Reading a nanobody's interface with a newt Myb/SANT-like protein

The target, a Myb/SANT-like DNA-binding domain-containing protein from Pleurodeles waltl, possibly a single domain of it: MARASGERAPAFTAQELEKLVDGDLPQYTLFYGPPDQQVSAHQKKDIWRAIAKDVRTLGVHHRRSTHCRKRWEDIRRWSKKTAEAQLGMASQRGRGARRTMTPLMFRILAVAYPELDGRLRESQQT

The starting binder, a 122-residue nanobody: QVQLQESGGGSVQPGGSLTLSCAASGYSISYFDIGWFRQAPGKENEGVAAISRYLGYTTYADSVKGRFTISRDNAKDTVYLRMNSLKPEDTAIYYCASLLVFTLRPNPRDYWGQGTQVTVSS

Predicted structure:
């Protein structure tokens, strides 16, 4: 249900997204790496609380840790899908705007999906 | 852009101890995940220890577990590597780096310091 004016949390700004990714991307191995390199579920929650605290220093909105984690998961997924579309790996709708990789998405791809990152670099033939 | 400077290297006999320091300038060390790496002559660069900026989580190479301790002092903008029970095979140039990803795998795109020599010999 959409909230009336001022009740719906605003979309993350570009600055908030940069801060979010600056915090969580270096922790990728601790979140998603081999089991013996991951931290516990409790530690993951503590890290997300710390990341959310960092994001809140921008003074834009009171972002909770669960919202930061979900936003990260969404932009990570979106980065993968955008890369796949640019490489022609997924069917594209016959209409609509083309997806565009952003610098932030490239940062995410390089860490989370290095094979796709490599494929995109190869596709940049001269 | 962060600048890192290592110090504390030197020569020591086997079984001895040294503590390396990695000092940041231009930015607070609290904003970075820091790793220590080493390269012996003729060998590949290898990760030694790393410390996360969150919760102080640490990881170590198997070859140094129980002998080396990484720690962080945010008030002094410094990360330390305390090395005990040193062996001749620990001889190397030691580098600290600001990590793009928290891992012991060397990454040329990390932000590297200039290195400090550690020599362990009788």
């Amino acid at each position: 249900m959409a909230r009336a004016s001022g009740e719906r949390a605003p979309a993350f700004t570009a600055q908030e997204l940069e801060k979010l990714v600056d915090g969580d991307l270096p922790q990728y191995t601790l979140f998603y790496g081999p089991p013996d390199q991951q931290v516990s579920a409790h530690q993951k929650k503590d890290i997300w609380r710390a990341i959310a605290k960092d994001v809140r220093t921008l003074g834009v909105h009171h972002r909770r840790s669960t919202h930061c984690r979900k936003r990260w998961e969404d932009i990570r997924r979106w980065s993968k899908k955008t890369a796949e579309a640019q490489l022609g790996m997924a069917s594209q709708r016959g209409r609509g705007a083309r997806r565009t990789m952003t610098p932030l998405m490239f940062r995410i791809l390089a860490v989370a999906y290095p094979e796709l990152d490599g494929r995109l670099r190869e596709s940049q033939q001269t | 852009q962060v600048q890192l400077q290592e110090s504390g290297g030197g020569s020591v006999q086997p079984g001895g101890s040294l503590t390396l320091s990695c000092a940041a300038s231009g930015y607070s060390i609290s904003y970075f995940d820091i790793g220590w790496f080493r390269q012996a002559p003729g060998k590949e660069n290898e990760g030694v220890a790393a410390i996360s900026r969150y919760l102080g989580y640490t990881t170590y190479a198997d070859s140094v577990k129980g002998r080396f301790t990484i720690s962080r002092d945010n008030a002094k903008d410094t990360v330390y590597l305390r090395m005990n029970s040193l062996k001749p095979e620990d001889t190397a140039i030691y580098y600290c780096a600001s990590l793009l990803v928290f891992t012991l795998r060397p990454n040329p795109r990390d932000y590297w310091g200039q290195g400090t020599q550690v020599t362990v010999s009788s």

The site is largely helical, taking in target residues from Asp22 to Leu30, Val39 in a loop, a stretch from Gln43 to Asp54, and Ala110 and Val111. Numbering is sequential along each chain, with no antibody scheme. None of these binders has been made or assayed; structures and outcomes alike are computed. The starting design is our first lead.

Binder Tyr54, in CDR2, rests against target Gly23, Gln27, Ile47, Ala50 and Ile51 and hydrogen-bonds to Asp54. Binder Tyr57 lies on target Leu30 and Val39. Does Y54K+Y57E make this a weaker binder?

Prediction: yes, weaker. No reliable bound arrangement emerges. Charged side chains probably suit these largely nonpolar surfaces poorly, though either change could be responsible.

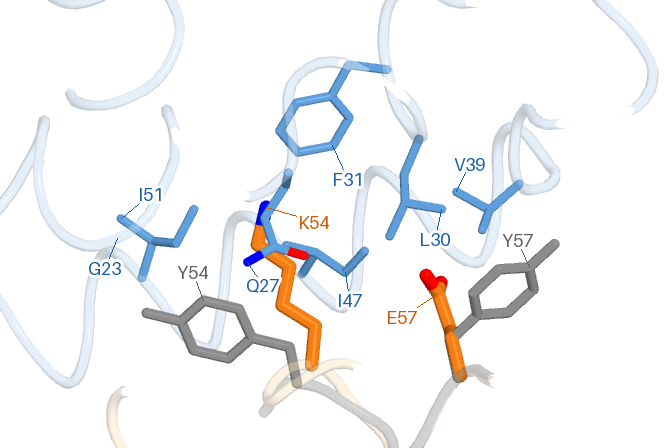
Y54K+Y57E laid onto the earlier pose near target Gln27, Leu30 and Ile47, with old side chains gray, new ones orange and target residues blue. These views use one predicted model apiece and draw its polar contacts as dashes; the text counts only contacts that most of the models share.

Binder Leu55 contacts target Gln43, Asp46 and Ile47, while Leu100, in CDR3, grazes target Leu25 and Pro26. Does L55F+L100H reduce affinity?

Prediction: no, affinity seems to increase, and this becomes the current lead. Phe55 covers target Asp46, Ile47 and Ala50; His100 only brushes Pro26 and Val111. Binder Arg53 gains contact with target Pro26, and Tyr57 with Gln43 and Ile47. A broader ring may seat CDR2 better, but the two changes are not separated.

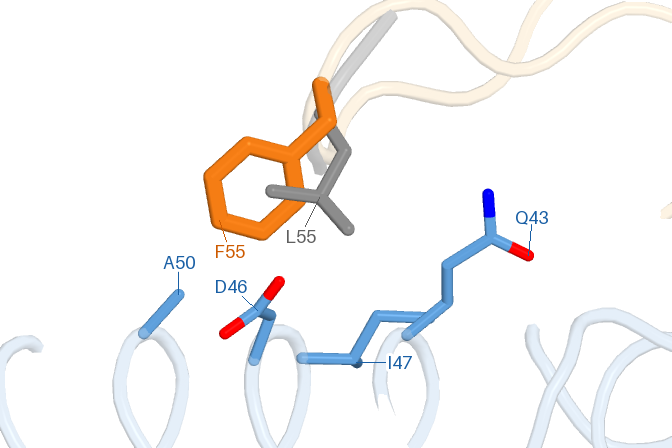
L55F beside target Gln43, Asp46, Ile47 and Ala50.

Binder Tyr31, in CDR1, has no lasting contact with the target. Would Y31R bind more weakly than the current lead, or more strongly?

Prediction: more strongly, most likely, and Arg31 is carried forward. It makes no steady contact either, so the contacts leave this gain unexplained.

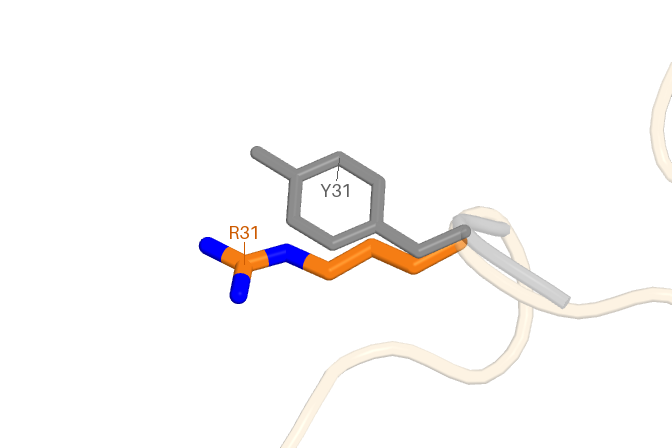
Y31R, with no target residue close enough to draw.

Binder Ser52 hydrogen-bonds to target Gln27. S52K: keep or toss?

Prediction: toss; binding worsens sharply. The variant finds no dependable pose. A long, charged lysine probably cannot fit where a small hydroxyl meets Gln27.

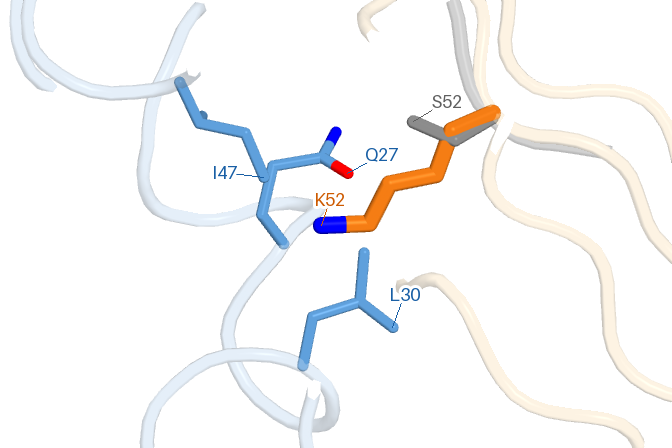
S52K laid onto the earlier pose, near target Gln27, Leu30 and Ile47.

Binder His100 lightly touches target Pro26 and Val111. Is H100A expected to enhance affinity or reduce it?

Prediction: neither, and the lead keeps His100. Ala100 still grazes Pro26, while binder Tyr54 loses target Gly23 and Phe55 loses Ala50. The histidine ring, and those particular contacts, seem to contribute little here.

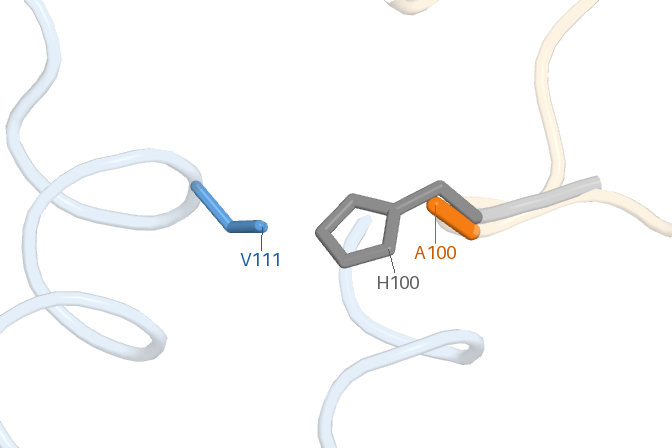
H100A near target Val111.

Binder Tyr54 bridges the target's Gly23 and Gln27 to Ile47, Ala50 and Ile51, and hydrogen-bonds to Asp54. Verdict on Y54V?

Prediction: strongly detrimental, with no convincing complex. Valine is nonpolar but short and has no hydroxyl, so hydrophobic character alone appears insufficient.

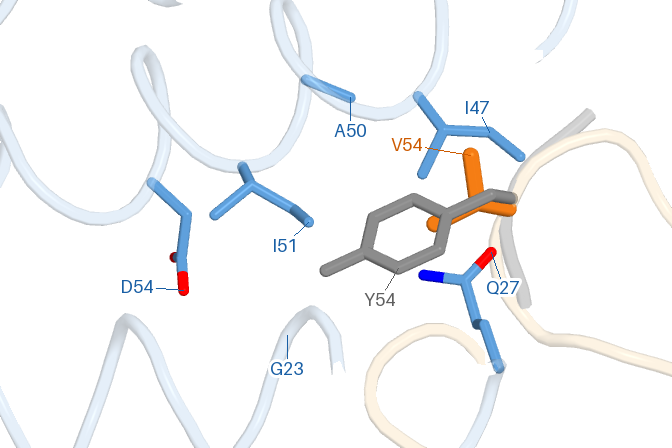
Y54V among target Gly23, Gln27, Ile47, Ala50, Ile51 and Asp54.

Binder Arg109, in CDR3, just skims target Arg107 and Ala110. Does R109Y make this a weaker binder?

Prediction: yes, weaker. Tyr109 holds no steady contact with the target. Removing a positive charge near a target arginine might sound helpful, and such faint contacts do not account for the loss.

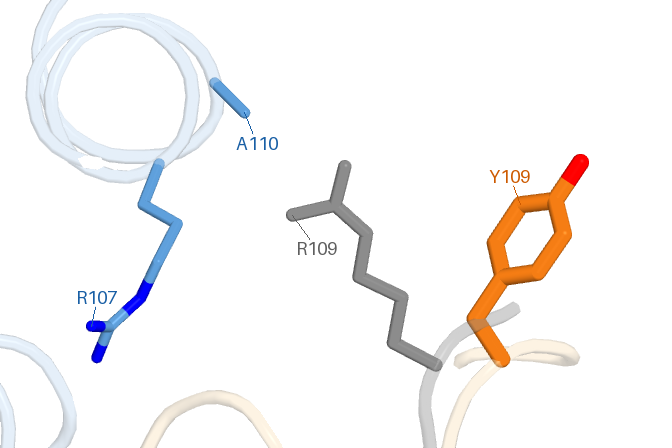
R109Y near target Arg107 and Ala110.

Binder Phe55 sits on target Asp46, Ile47 and Ala50, and Tyr57 on Leu30, Val39, Gln43 and Ile47. Does F55L+Y57F reduce affinity?

Prediction: yes, affinity seems to decrease. Leu55 touches target Gln43 and Ile47, while Phe57 retains only Leu30 and Val39. Thinner coverage of the helix is a plausible cause, though we cannot divide the blame between the lost ring and the lost hydroxyl.

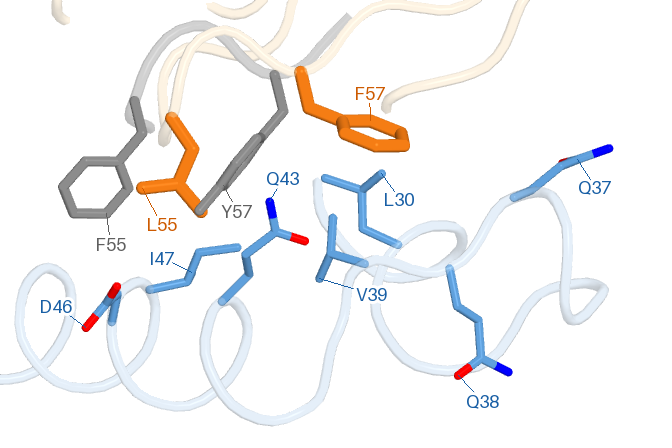
F55L+Y57F near target Leu30, Val39, Gln43, Asp46 and Ile47.

Again take binder Phe55, on target Asp46, Ile47 and Ala50. Would F55H bind more weakly than the current lead, or more strongly?

Prediction: far more weakly, most likely. His55 keeps Asp46 but loses Ile47 and Ala50. The smaller, more polar ring seems a poor match for that nonpolar patch.

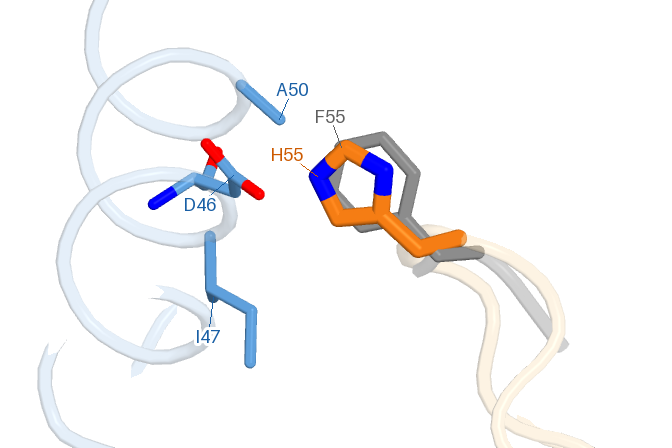
F55H beside target Asp46, Ile47 and Ala50.

Binder Pro108, in CDR3, makes no steady contact with the target. P108E: keep or toss?

Prediction: either; binding is about the same, and the lead retains proline. Glu108 also stays clear of the target, which may be why its charge is tolerated.

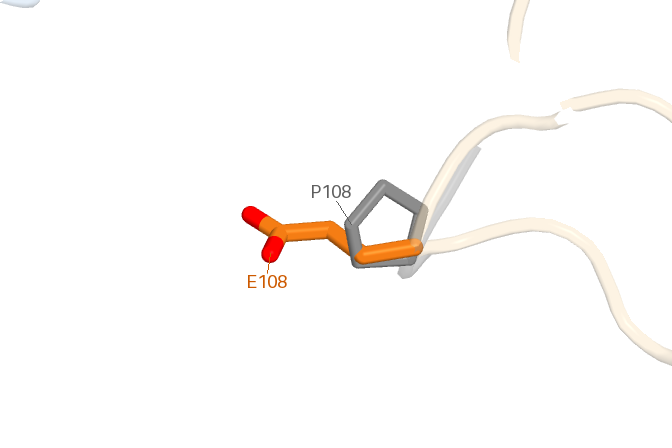
P108E, with no target residue near enough to show.

Binder Asp33, in CDR1, hydrogen-bonds to target Gln27, and Arg109 grazes target Arg107 and Ala110. Is D33Y+R109Q expected to enhance affinity or reduce it?

Prediction: reduce it, greatly. No trustworthy pose remains. Tyrosine may crowd Gln27, but the change at binder position 109 could contribute too.

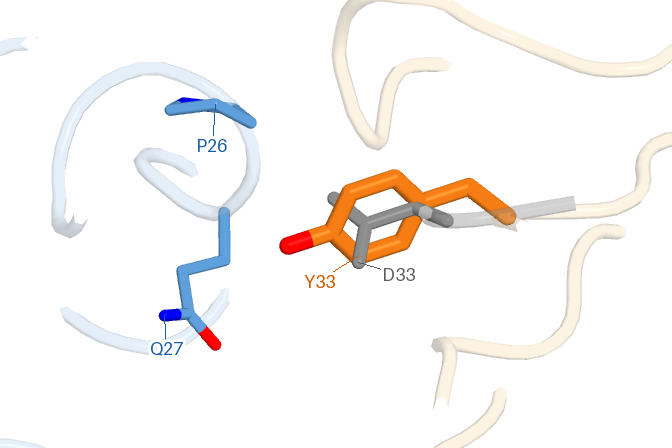
D33Y beside target Pro26 and Gln27.

Return to binder Tyr54, nestled against target Gly23, Gln27, Ile47, Ala50 and Ile51 and bonded to Asp54. Verdict on Y54K by itself?

Prediction: severely detrimental, with no settled placement on the target. Lysine could in principle pair with target Asp54, but a flexible, charged chain apparently cannot replace the ring's broad packing.

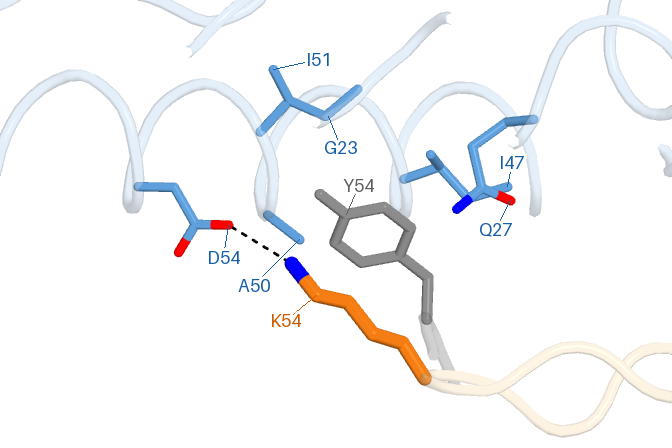
Y54K among target Gly23, Gln27, Ile47, Ala50, Ile51 and Asp54.

Binder Arg53 hydrogen-bonds to the backbone of target Asp22 and leans on Pro26; its neighbor Tyr54 spans target Gly23 to Ile51. Does R53H+Y54A make this a weaker binder?

Prediction: yes, much weaker, without a reliable pose. Losing the tyrosine could suffice, judging by the valine and lysine variants, so we learn little about histidine itself.

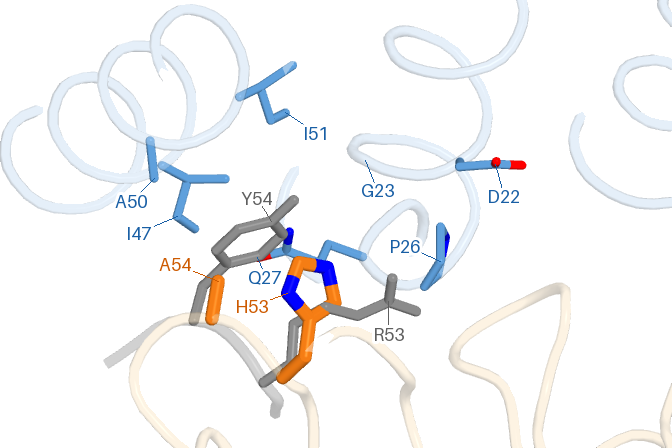
R53H+Y54A near target Asp22, Pro26, Gln27, Ile47 and Ile51.

Binder Tyr57 covers target Leu30, Val39, Gln43 and Ile47. Does Y57Q reduce affinity?

Prediction: yes, affinity seems to fall steeply, and the bound arrangement becomes uncertain. Glutamine can hydrogen-bond, but it lacks the wide nonpolar face that these aliphatic side chains probably require.

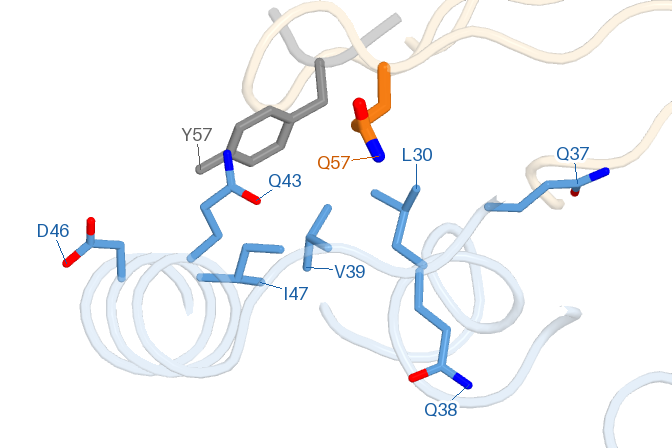
Y57Q near target Leu30, Val39, Gln43 and Ile47.

Consider binder Arg53 alone, with its bond to the target's Asp22 backbone and its contact with Pro26. Would R53K bind more weakly than the current lead, or more strongly?

Prediction: much more weakly, most likely, with no credible pose. The positive charge is preserved, which suggests that arginine's reach and flat, hydrogen-bonding guanidinium group matter.

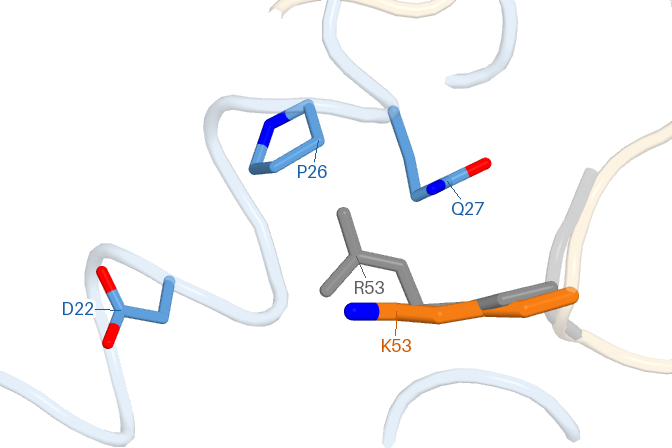
R53K beside target Asp22, Pro26 and Gln27.

Binder Asp33 bonds to target Gln27, and Val101, in CDR3, rests on target Val111. D33S+V101Y: keep or toss?

Prediction: toss; binding worsens. Ser33 has no steady contact, while Tyr101 spreads over target Leu25, Pro26 and Val111. Binder Arg53 trades Pro26 for a salt bridge with target Asp54, and Ser52 loses its bond to Gln27. The added packing may not repay the lost bonds to Gln27, although neither change is isolated.

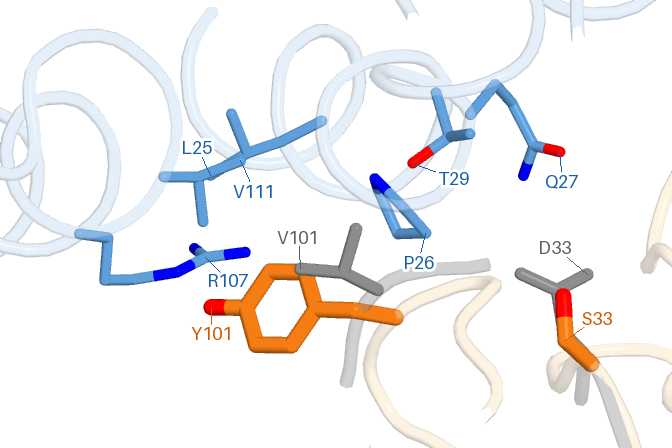
D33S+V101Y near target Leu25, Pro26, Gln27 and Val111.

Binder Asp33 still hydrogen-bonds to target Gln27 in the current lead. Is D33N expected to enhance affinity or reduce it?

Prediction: enhance it, substantially, and this becomes the current lead. Asn33 keeps the Gln27 bond and adds one to the backbone of target Pro26. An amide can donate a hydrogen bond to a backbone carbonyl, which a charged aspartate cannot, and that likely underlies the gain. Binder Arg53 leaves Pro26 and forms a salt bridge with target Asp54, His100 settles onto Val111, and Ser52 releases Gln27.

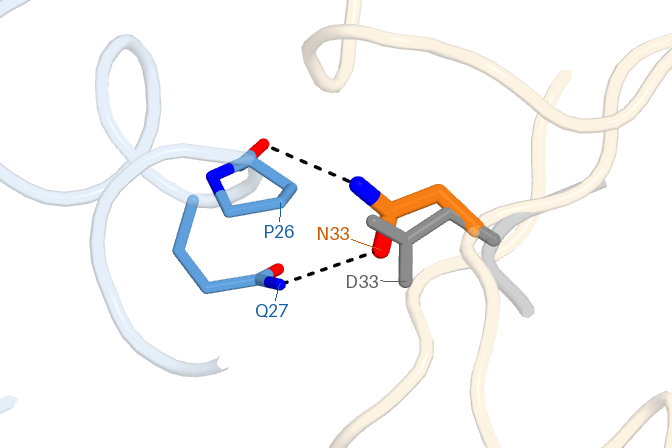
D33N beside target Pro26 and Gln27.

Binder Arg53 now pairs with target Asp54, and Arg109 brushes target Ala110. Verdict on R53N+R109W?

Prediction: detrimental. Asn53 hydrogen-bonds to target Gln27 in place of the salt bridge, Trp109 finds no steady partner, and binder His100 loses its packing on target Val111. The missing charge pair may matter, but an aromatic at position 109 was also unfavorable on its own.

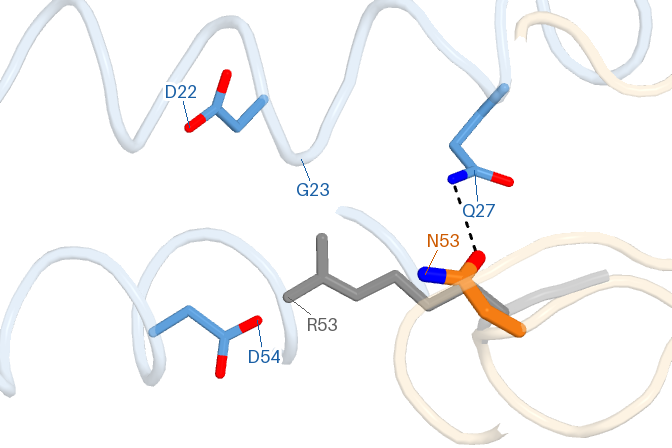
R53N near target Asp22, Gly23, Gln27 and Asp54.

The best design overall carries Y31R+D33N+L55F+L100H. It is predicted to bind far better than the start, with a confidently modelled interface.

Its sequence: QVQLQESGGGSVQPGGSLTLSCAASGYSISRFNIGWFRQAPGKENEGVAAISRYFGYTTYADSVKGRFTISRDNAKDTVYLRMNSLKPEDTAIYYCASLHVFTLRPNPRDYWGQGTQVTVSS

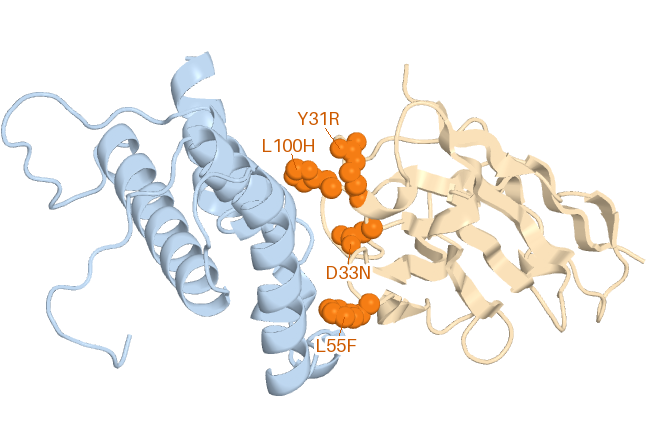
The final complex, with the target pale blue, the binder pale orange and side chains that differ from the start as orange spheres.

So what does this target want? The predictions favor a CDR2 that lays aromatic rings around target Ile47: Tyr54 reaching from Gly23 and Gln27 to Ile51 and Asp54, Phe55 over Asp46 and Ala50, and Tyr57 against Val39 and Gln43. They favor precise polar partners alongside, with the neutral amide of binder Asn33 meeting target Gln27 and the Pro26 backbone, and binder Arg53 pairing with target Asp54. In CDR3, His100 and Val101 rest on target Val111, while Phe102, never varied, packs on Leu30 and uses its backbone to hydrogen-bond with Pro26 and Thr29. Arginines at binder positions 31 and 109 are favored for reasons the contacts do not reveal, and positions 100 and 108 appear tolerant.

The predictions disfavor smaller, more polar or charged replacements for the CDR2 rings, lysine at binder position 52 or 53, and probably a bulky residue at 33.